Biochemist: Our starting design is an 83-residue minibinder against a STAS/SEC14 domain-containing protein from Halobacteria.

The target sequence is: MTELIERTDEYTIELDEEQGVPIFTYNAFVSGEELRDIARTWADFIASEDADQYVVNTESISAHDDADKRWLAETWIPDLIDHGVRHGAGVYADSAIASMDMEEIEGQLNAIDPDFEYRIFGSDDDALEWLAAQ

The starting binder is: SKEDLMKARADAAESLIDNQIKNLDKITKVKDLKEADKDKILELMLTLSYRLEQFKQKPDDDEKLDDLLEIVAEIEEFVAENQ

Modelled complex:
């Protein structure tokens, strides 16, 4: 069962009640400070749920700004790890460009901490299935 | 209505973008894609996405439409050079 927590024009927050996993979705293309403000809101939710796993659906993010990729790897993920997050899953759009963009992110995020693992998937369901096996 | 016209212009722009995404996707699938070409594809996609969102916020802004058409032309040129 997935519970709707919050929906705005820019993002949706859901909670998978069976696994206790937050599911975050971008509803529009965003970048720069807008993307980072949204991500900070998501980190606050992860902390409030004391979650150790999350899903981010980036199907609306056709390509990430390089500065945003660095910020995710250098600030956002390390803060999550400090709060006890150990697994993250990304969901990318069905395109070769989106896959290429997210493969770079996957490589960068997995280089941060050996106790943290990040994987990318073609659907929310595949992401949740992987997280349940961890 | 004016609202219907604005939605139609935004929808037309999205359709144009979908076509350009497909064109870039074809190039991305080419075996032996160079690193510089990967970087350029991501740069073009990012610029396209940003300009589309700017146009959708003001679909009657001719300057935003011109910006969008400029990146579309750049993508078409890139695709033609890499076929």
């Amino acid at each position: 069962m997935t519970e709707l927590i919050e929906r705005t024009d820019e993002y949706t927050i859901e909670l998978d009640e069976e696994q206790g996993v937050p599911i975050f979705t971008y509803n529009a293309f965003v970048s720069g400070e807008e993307l980072r403000d949204i991500a900070r809101t998501w980190a606050d939710f992860i902390a409030s749920e004391d979650a150790d796993q999350y899903v981010v659906n980036t199907e609306s993010i056709s390509a990430h700004d390089d500065a945003d990729k660095r910020w995710l790897a250098e600030t956002w993920i390390p803060d999550l790890i400090d709060h006890g997050v150990r697994h993250g899953a990304g969901v990318y759009a069905d395109s070769a460009i989106a896959s290429m963009d997210m493969e770079e992110i996957e490589g960068q995020l997995n280089a941060i901490d050996p106790d943290f693992e990040y994987r990318i998937f073609g659907s929310d369901d595949d992401a949740l299935e992987w997280l349940a096996a961890q | 209505s004016k609202e219907d016209l604005m939605k139609a212009r935004a929808d037309a722009a999205e359709s144009l973008i979908d076509n350009q995404i497909k064109n870039l996707d074809k190039i991305t699938k080419v075996k032996d894609l160079k690193e510089a070409d990967k970087d350029k594809i991501l740069e073009l996609m990012l610029t396209l996405s940003y300009r589309l969102e700017q146009f959708k916020q003001k679909p009657d802004d001719d300057e935003k439409l011109d910006d969008l058409l400029e990146i579309v032309a750049e993508i078409e040129e890139f695709v033609a050079e890499n076929q």

How does it sit on the target?

Structural biologist: Every structure and binding change here is a computational prediction, not a laboratory measurement. The binder's first helix sets D25, T28 and K29 against a target patch made of loop residue S95 and helical residues A96, I97 and M100. Its second helix meets target I97, M100 and D101 with K38, I41 and L42. Further along, binder M45, L46, S49 and E53 lie across the target loops that carry F29, S62, A63 and D65.

Biochemist: Let's call the best design so far the parent, and compare each variant with it. What does D25→S do?

Structural biologist: Predicted binding is greatly reduced. In the parent, D25 rests against target S95 and A96 and hydrogen bonds to the backbone of A96 and I97. A carboxylate suits the exposed amide groups at the start of a helix, and the shorter, uncharged serine may be a poor substitute. The variant cannot be placed reliably, so its own contacts are unknown.

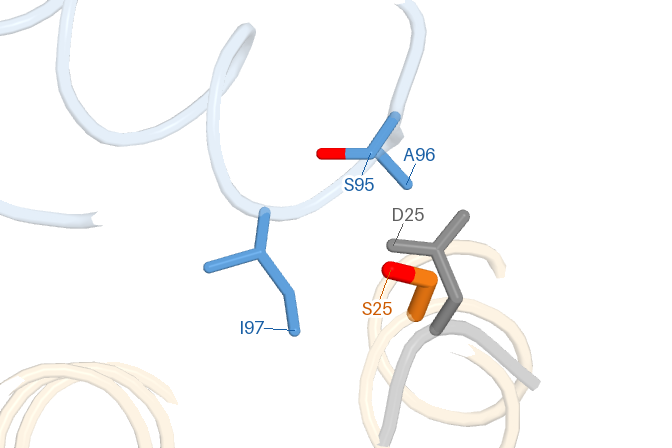
D25→S is laid onto the parent's pose near target S95, A96 and I97, with the old side chain gray, the new one orange and target residues blue. Here and below, any dashes link polar atoms that lie close in one sampled model; the text follows the consensus of the predictions, so the two can differ.

Biochemist: A turn along that helix, what about T28→F?

Structural biologist: Predicted binding is essentially unchanged, so the parent stays. Phenylalanine touches target A96, I97 and M100, as threonine does. Elsewhere, binder K38 loses target M100, L42 loses D101 and M45 loses A63. Any benefit from the ring may be offset by its bulk nudging the second helix away.

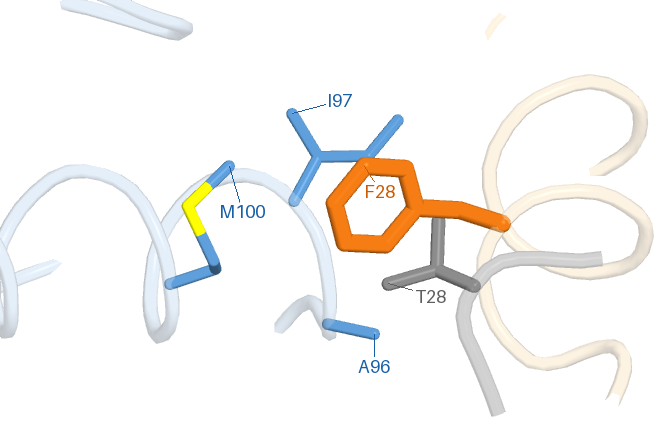
T28→F is shown with target A96, I97 and M100.

Biochemist: And T28→V?

Structural biologist: Predicted affinity increases, and this variant becomes the parent. Valine keeps target A96 and M100, though it gives up I97. It is about the size of threonine, with a methyl in place of the hydroxyl, so it probably matches this nonpolar patch better without crowding it.

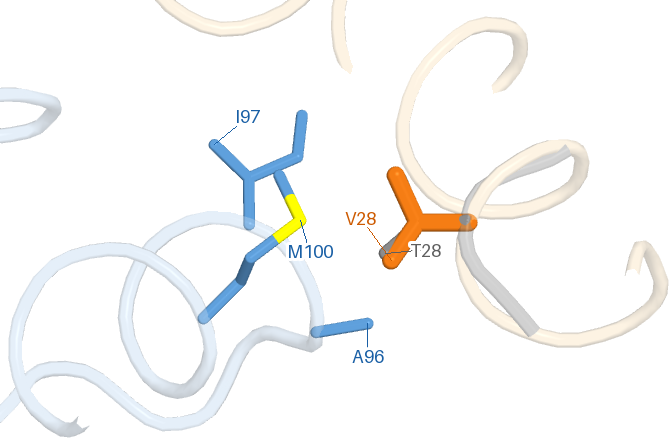
T28→V appears beside target A96, I97 and M100.

Biochemist: With V28 in place, how does M45→L fare on the second helix?

Structural biologist: It is predicted to destabilize the complex. M45 spans target S62 and A63 in the loop and I97 in the helix. Leucine holds on to S62 and I97 but loses A63, while binder V28 regains target I97. Methionine's long, flexible chain seems to bridge these surfaces better than a branched one.

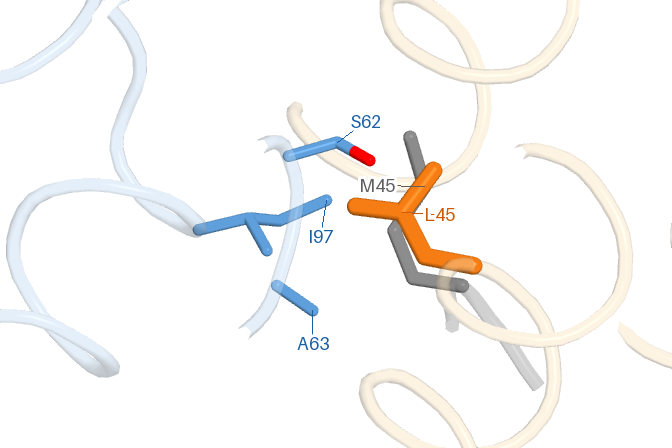
M45→L is drawn among target S62, A63 and I97.

Biochemist: What happens with S49→V?

Structural biologist: That variant is less likely to bind, by the model. S49 lies against target F29 and hydrogen bonds to target S62. Valine still meets F29 but has no hydroxyl for the bond, and binder L46 also slips off target A63. The missing hydrogen bond is a plausible cause.

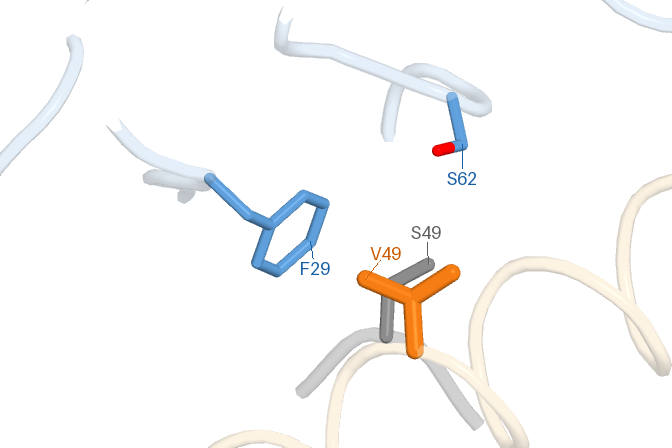
S49→V is shown next to target F29 and S62.

Biochemist: And S49→L, at the same position?

Structural biologist: Predicted affinity decreases here too. The pattern repeats: target F29 stays in contact, the bond to S62 disappears, and binder L46 loses target A63. Since differently shaped nonpolar residues behave alike, I infer that this spot prefers a small side chain that can hydrogen bond.

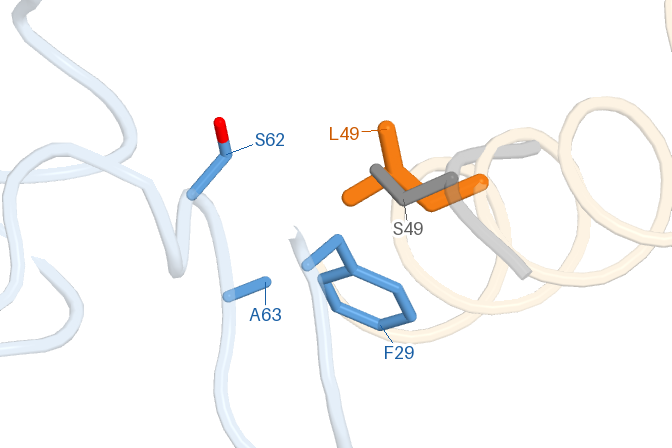
S49→L appears with target F29, S62 and A63.

Biochemist: What does the model make of L46→K?

Structural biologist: Predicted affinity decreases sharply. Leucine contacts target F29, A63 and D65. Lysine leaves F29, runs along target A63, H64 and D65, and forms a salt bridge with D66. Those contacts alone don't explain so large a drop. Perhaps partly burying a long, charged side chain against the loop costs more than the salt bridge returns.

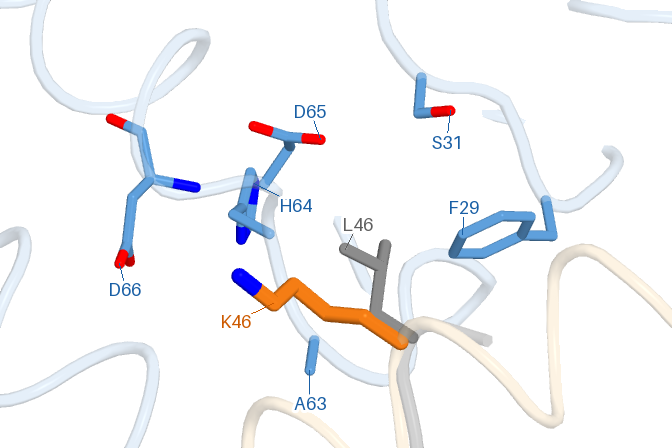
L46→K is drawn with target F29, S31, A63, H64, D65 and D66.

Biochemist: How about L42→Y?

Structural biologist: It is predicted to destabilize the complex severely. L42 sits against target M100 and D101. Tyrosine keeps both, reaches target A63 and hydrogen bonds to the D101 backbone, and binder V28 picks up target I97. The contacts give no clear reason for the result, though the ring may be too bulky for the space between the target's helix and loop.

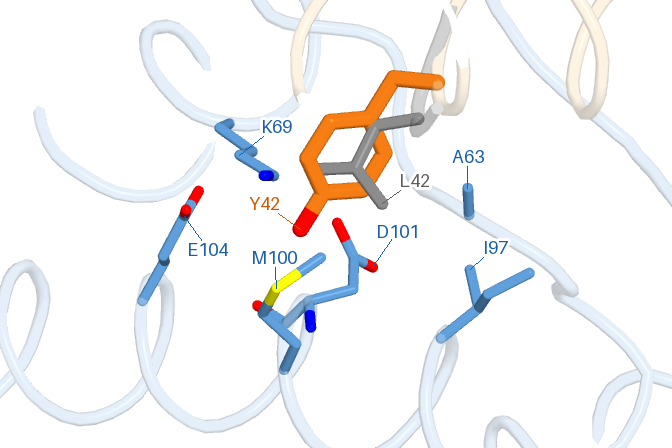
L42→Y is shown amid target A63, K69, I97, M100, D101 and E104.

Biochemist: What about two mutations together, L42→Q + E53→S?

Structural biologist: Predicted binding is reduced. Glutamine retains target M100 but loses D101, and binder V28 comes away from M100. In this parent E53 only grazes target A28 and F29, and serine grazes just F29. A polar residue may cover the target's methionine less well than leucine does, but the effects of the two mutations can't be separated.

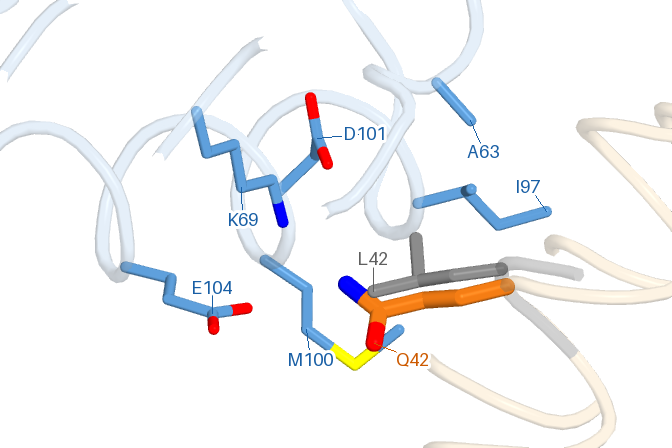
L42→Q appears with target A63, K69, I97, M100, D101 and E104.

Biochemist: And D25→Y + L42→R?

Structural biologist: By the model, this variant is far less likely to bind. It has no dependable placement from which to read new contacts. Tyrosine removes the carboxylate that bonds to the backbone of target A96 and I97, while arginine puts a charge where leucine meets target M100 and D101. Either or both could be responsible.

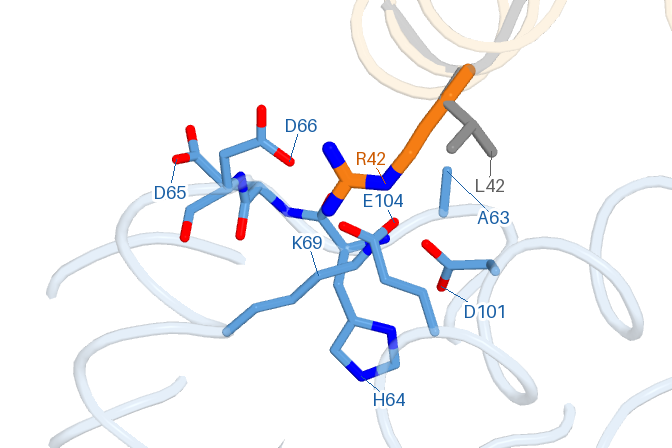
L42→R is overlaid on the parent's pose near target A63, H64, D65, D66, K69, D101 and E104.

Biochemist: Back at position 46, what does L46→V do?

Structural biologist: Predicted binding is improved, so V46 joins V28 in the parent. Valine lets go of target F29, keeps A63 and D65, and adds H64. Lysine touches those same loop residues with the opposite outcome, which suggests that the kind of side chain is what matters. A compact, uncharged one seems to fit this loop best.

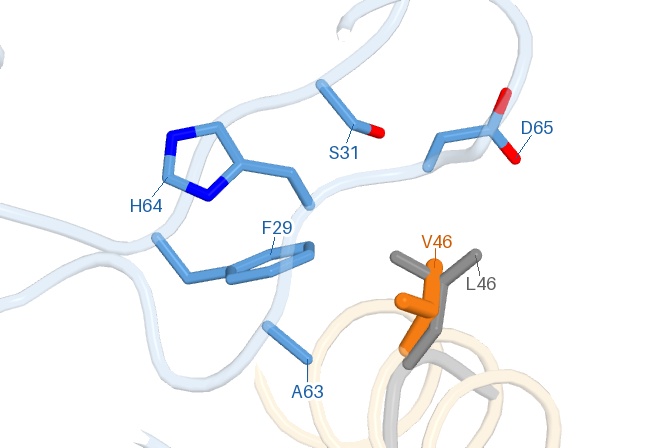
L46→V is shown against target F29, S31, A63, H64 and D65.

Biochemist: On that parent, how does D25→L fare?

Structural biologist: There is a large decrease in predicted affinity. The parent's D25 contacts target S95, A96 and I97 and bonds to the backbone of the last two. Leucine has a roughly similar shape but cannot accept hydrogen bonds, which points to the aspartate's chemistry as the important feature. That remains an inference, because the variant's position on the target is uncertain.

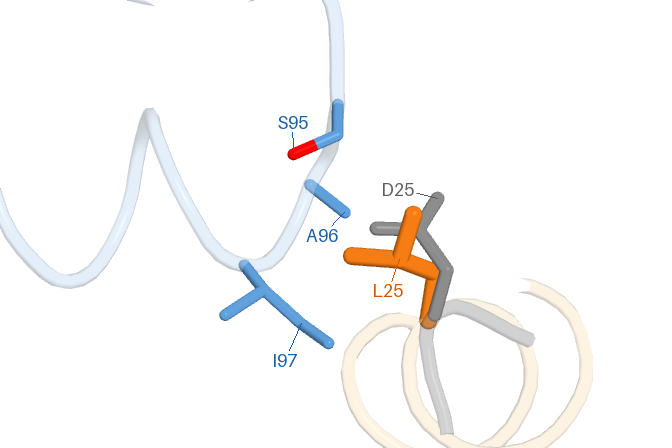
D25→L is laid onto the parent's pose beside target S95, A96 and I97.

Biochemist: What about L42→I?

Structural biologist: Predicted affinity stays about level, and the parent keeps L42. Isoleucine preserves the contacts with target M100 and D101 and adds A63. Tyrosine also reaches A63, so that contact is no guide to the outcome. The position appears to suit a medium-sized aliphatic residue, with either branching pattern.

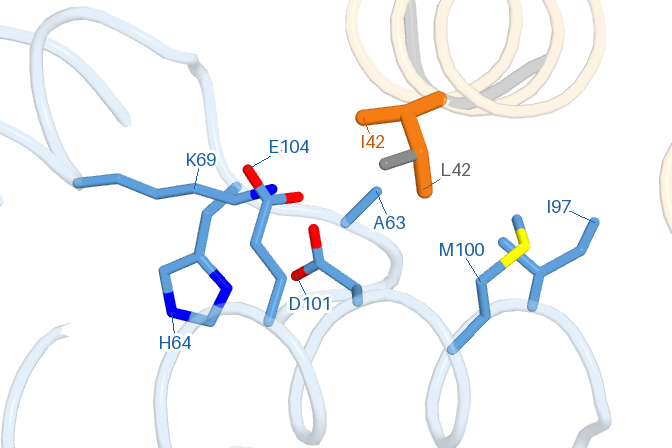
L42→I is drawn with target A63, H64, K69, I97, M100, D101 and E104.

Biochemist: And D25→F?

Structural biologist: Predicted binding is strongly reduced, and the model finds no trustworthy arrangement for the complex. Phenylalanine cannot reproduce the aspartate's bonds to the backbone of target A96 and I97. Extra nonpolar surface apparently does not make up for them.

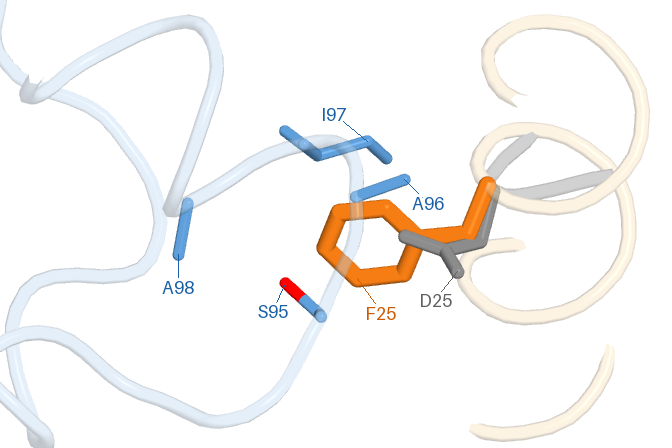
D25→F is superimposed on the parent's pose by target S95, A96, I97 and A98.

Biochemist: Earlier in the first helix, what comes of I17→Y + I21→E?

Structural biologist: The pair is predicted to stabilize the complex, and both mutations pass into the parent. I17 has no consistent contact with the target, whereas tyrosine brushes target S62. I21 just reaches target I97, and glutamate lightly touches S95 and I97. Such faint contacts don't explain the gain. More polar residues may suit the rim of the interface, but neither mutation can be credited alone.

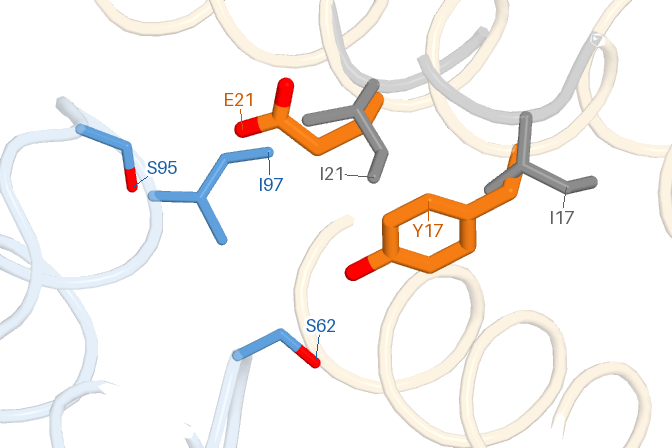
I17→Y + I21→E are shown with target S62, S95 and I97.

Biochemist: What does D25→K + M45→I do?

Structural biologist: It makes the design less likely to bind, by the model, so the parent stands. Lysine lies against target S95 and I97 but loses A96 and the backbone hydrogen bonds. Isoleucine only skims target S62, A63 and I97, where methionine fits closely. Both losses could contribute, in unknown proportions.

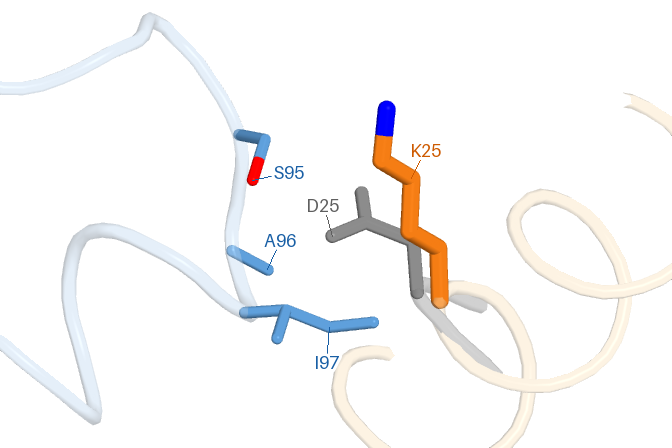
D25→K appears beside target S95, A96 and I97.

Biochemist: Which design is best overall?

Structural biologist: The one carrying I17→Y + I21→E + T28→V + L46→V. Its predicted binding is greatly improved over the start, and its interface is modelled with confidence.

Its sequence is: SKEDLMKARADAAESLYDNQEKNLDKIVKVKDLKEADKDKILELMVTLSYRLEQFKQKPDDDEKLDDLLEIVAEIEEFVAENQ

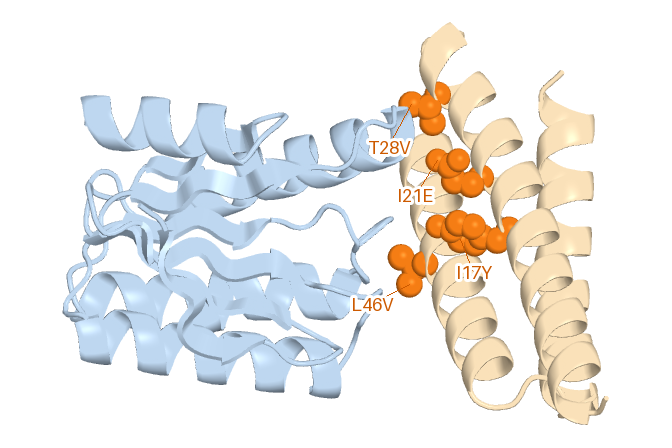
The whole final complex is shown with the target pale blue, the binder pale orange and the side chains that differ from the start as orange spheres.

Biochemist: So what does this target want from a binder?

Structural biologist: The predictions favor a closely fitted nonpolar middle flanked by hydrogen bonds. On one side, binder D25 bonds to the backbone of target A96 and I97. On the other, binder S49 bonds to target S62 and, with binder E53, meets target F29. Between them, the model prefers a small nonpolar valine at 28 against target A96 and M100, leucine or isoleucine at 42 against M100 and D101, a flexible methionine at 45 spanning S62, A63 and I97, and a compact valine at 46 on A63, H64 and D65.

Binder K29, K38 and I41 complete the cover of the target helix, though no variant tests them. Also untested is binder D39, which lies close to the like charge of target E104. At the rim, binder Y17 and E21 are favored as a pair.

The predictions argue against replacing the binder's D25, and against valine or leucine at 49, leucine at 45, tyrosine at 42 and lysine at 46. In those last two cases a new hydrogen bond or salt bridge comes with much weaker predicted binding, so matching each side chain's size and polarity to its site appears to matter more than adding contacts.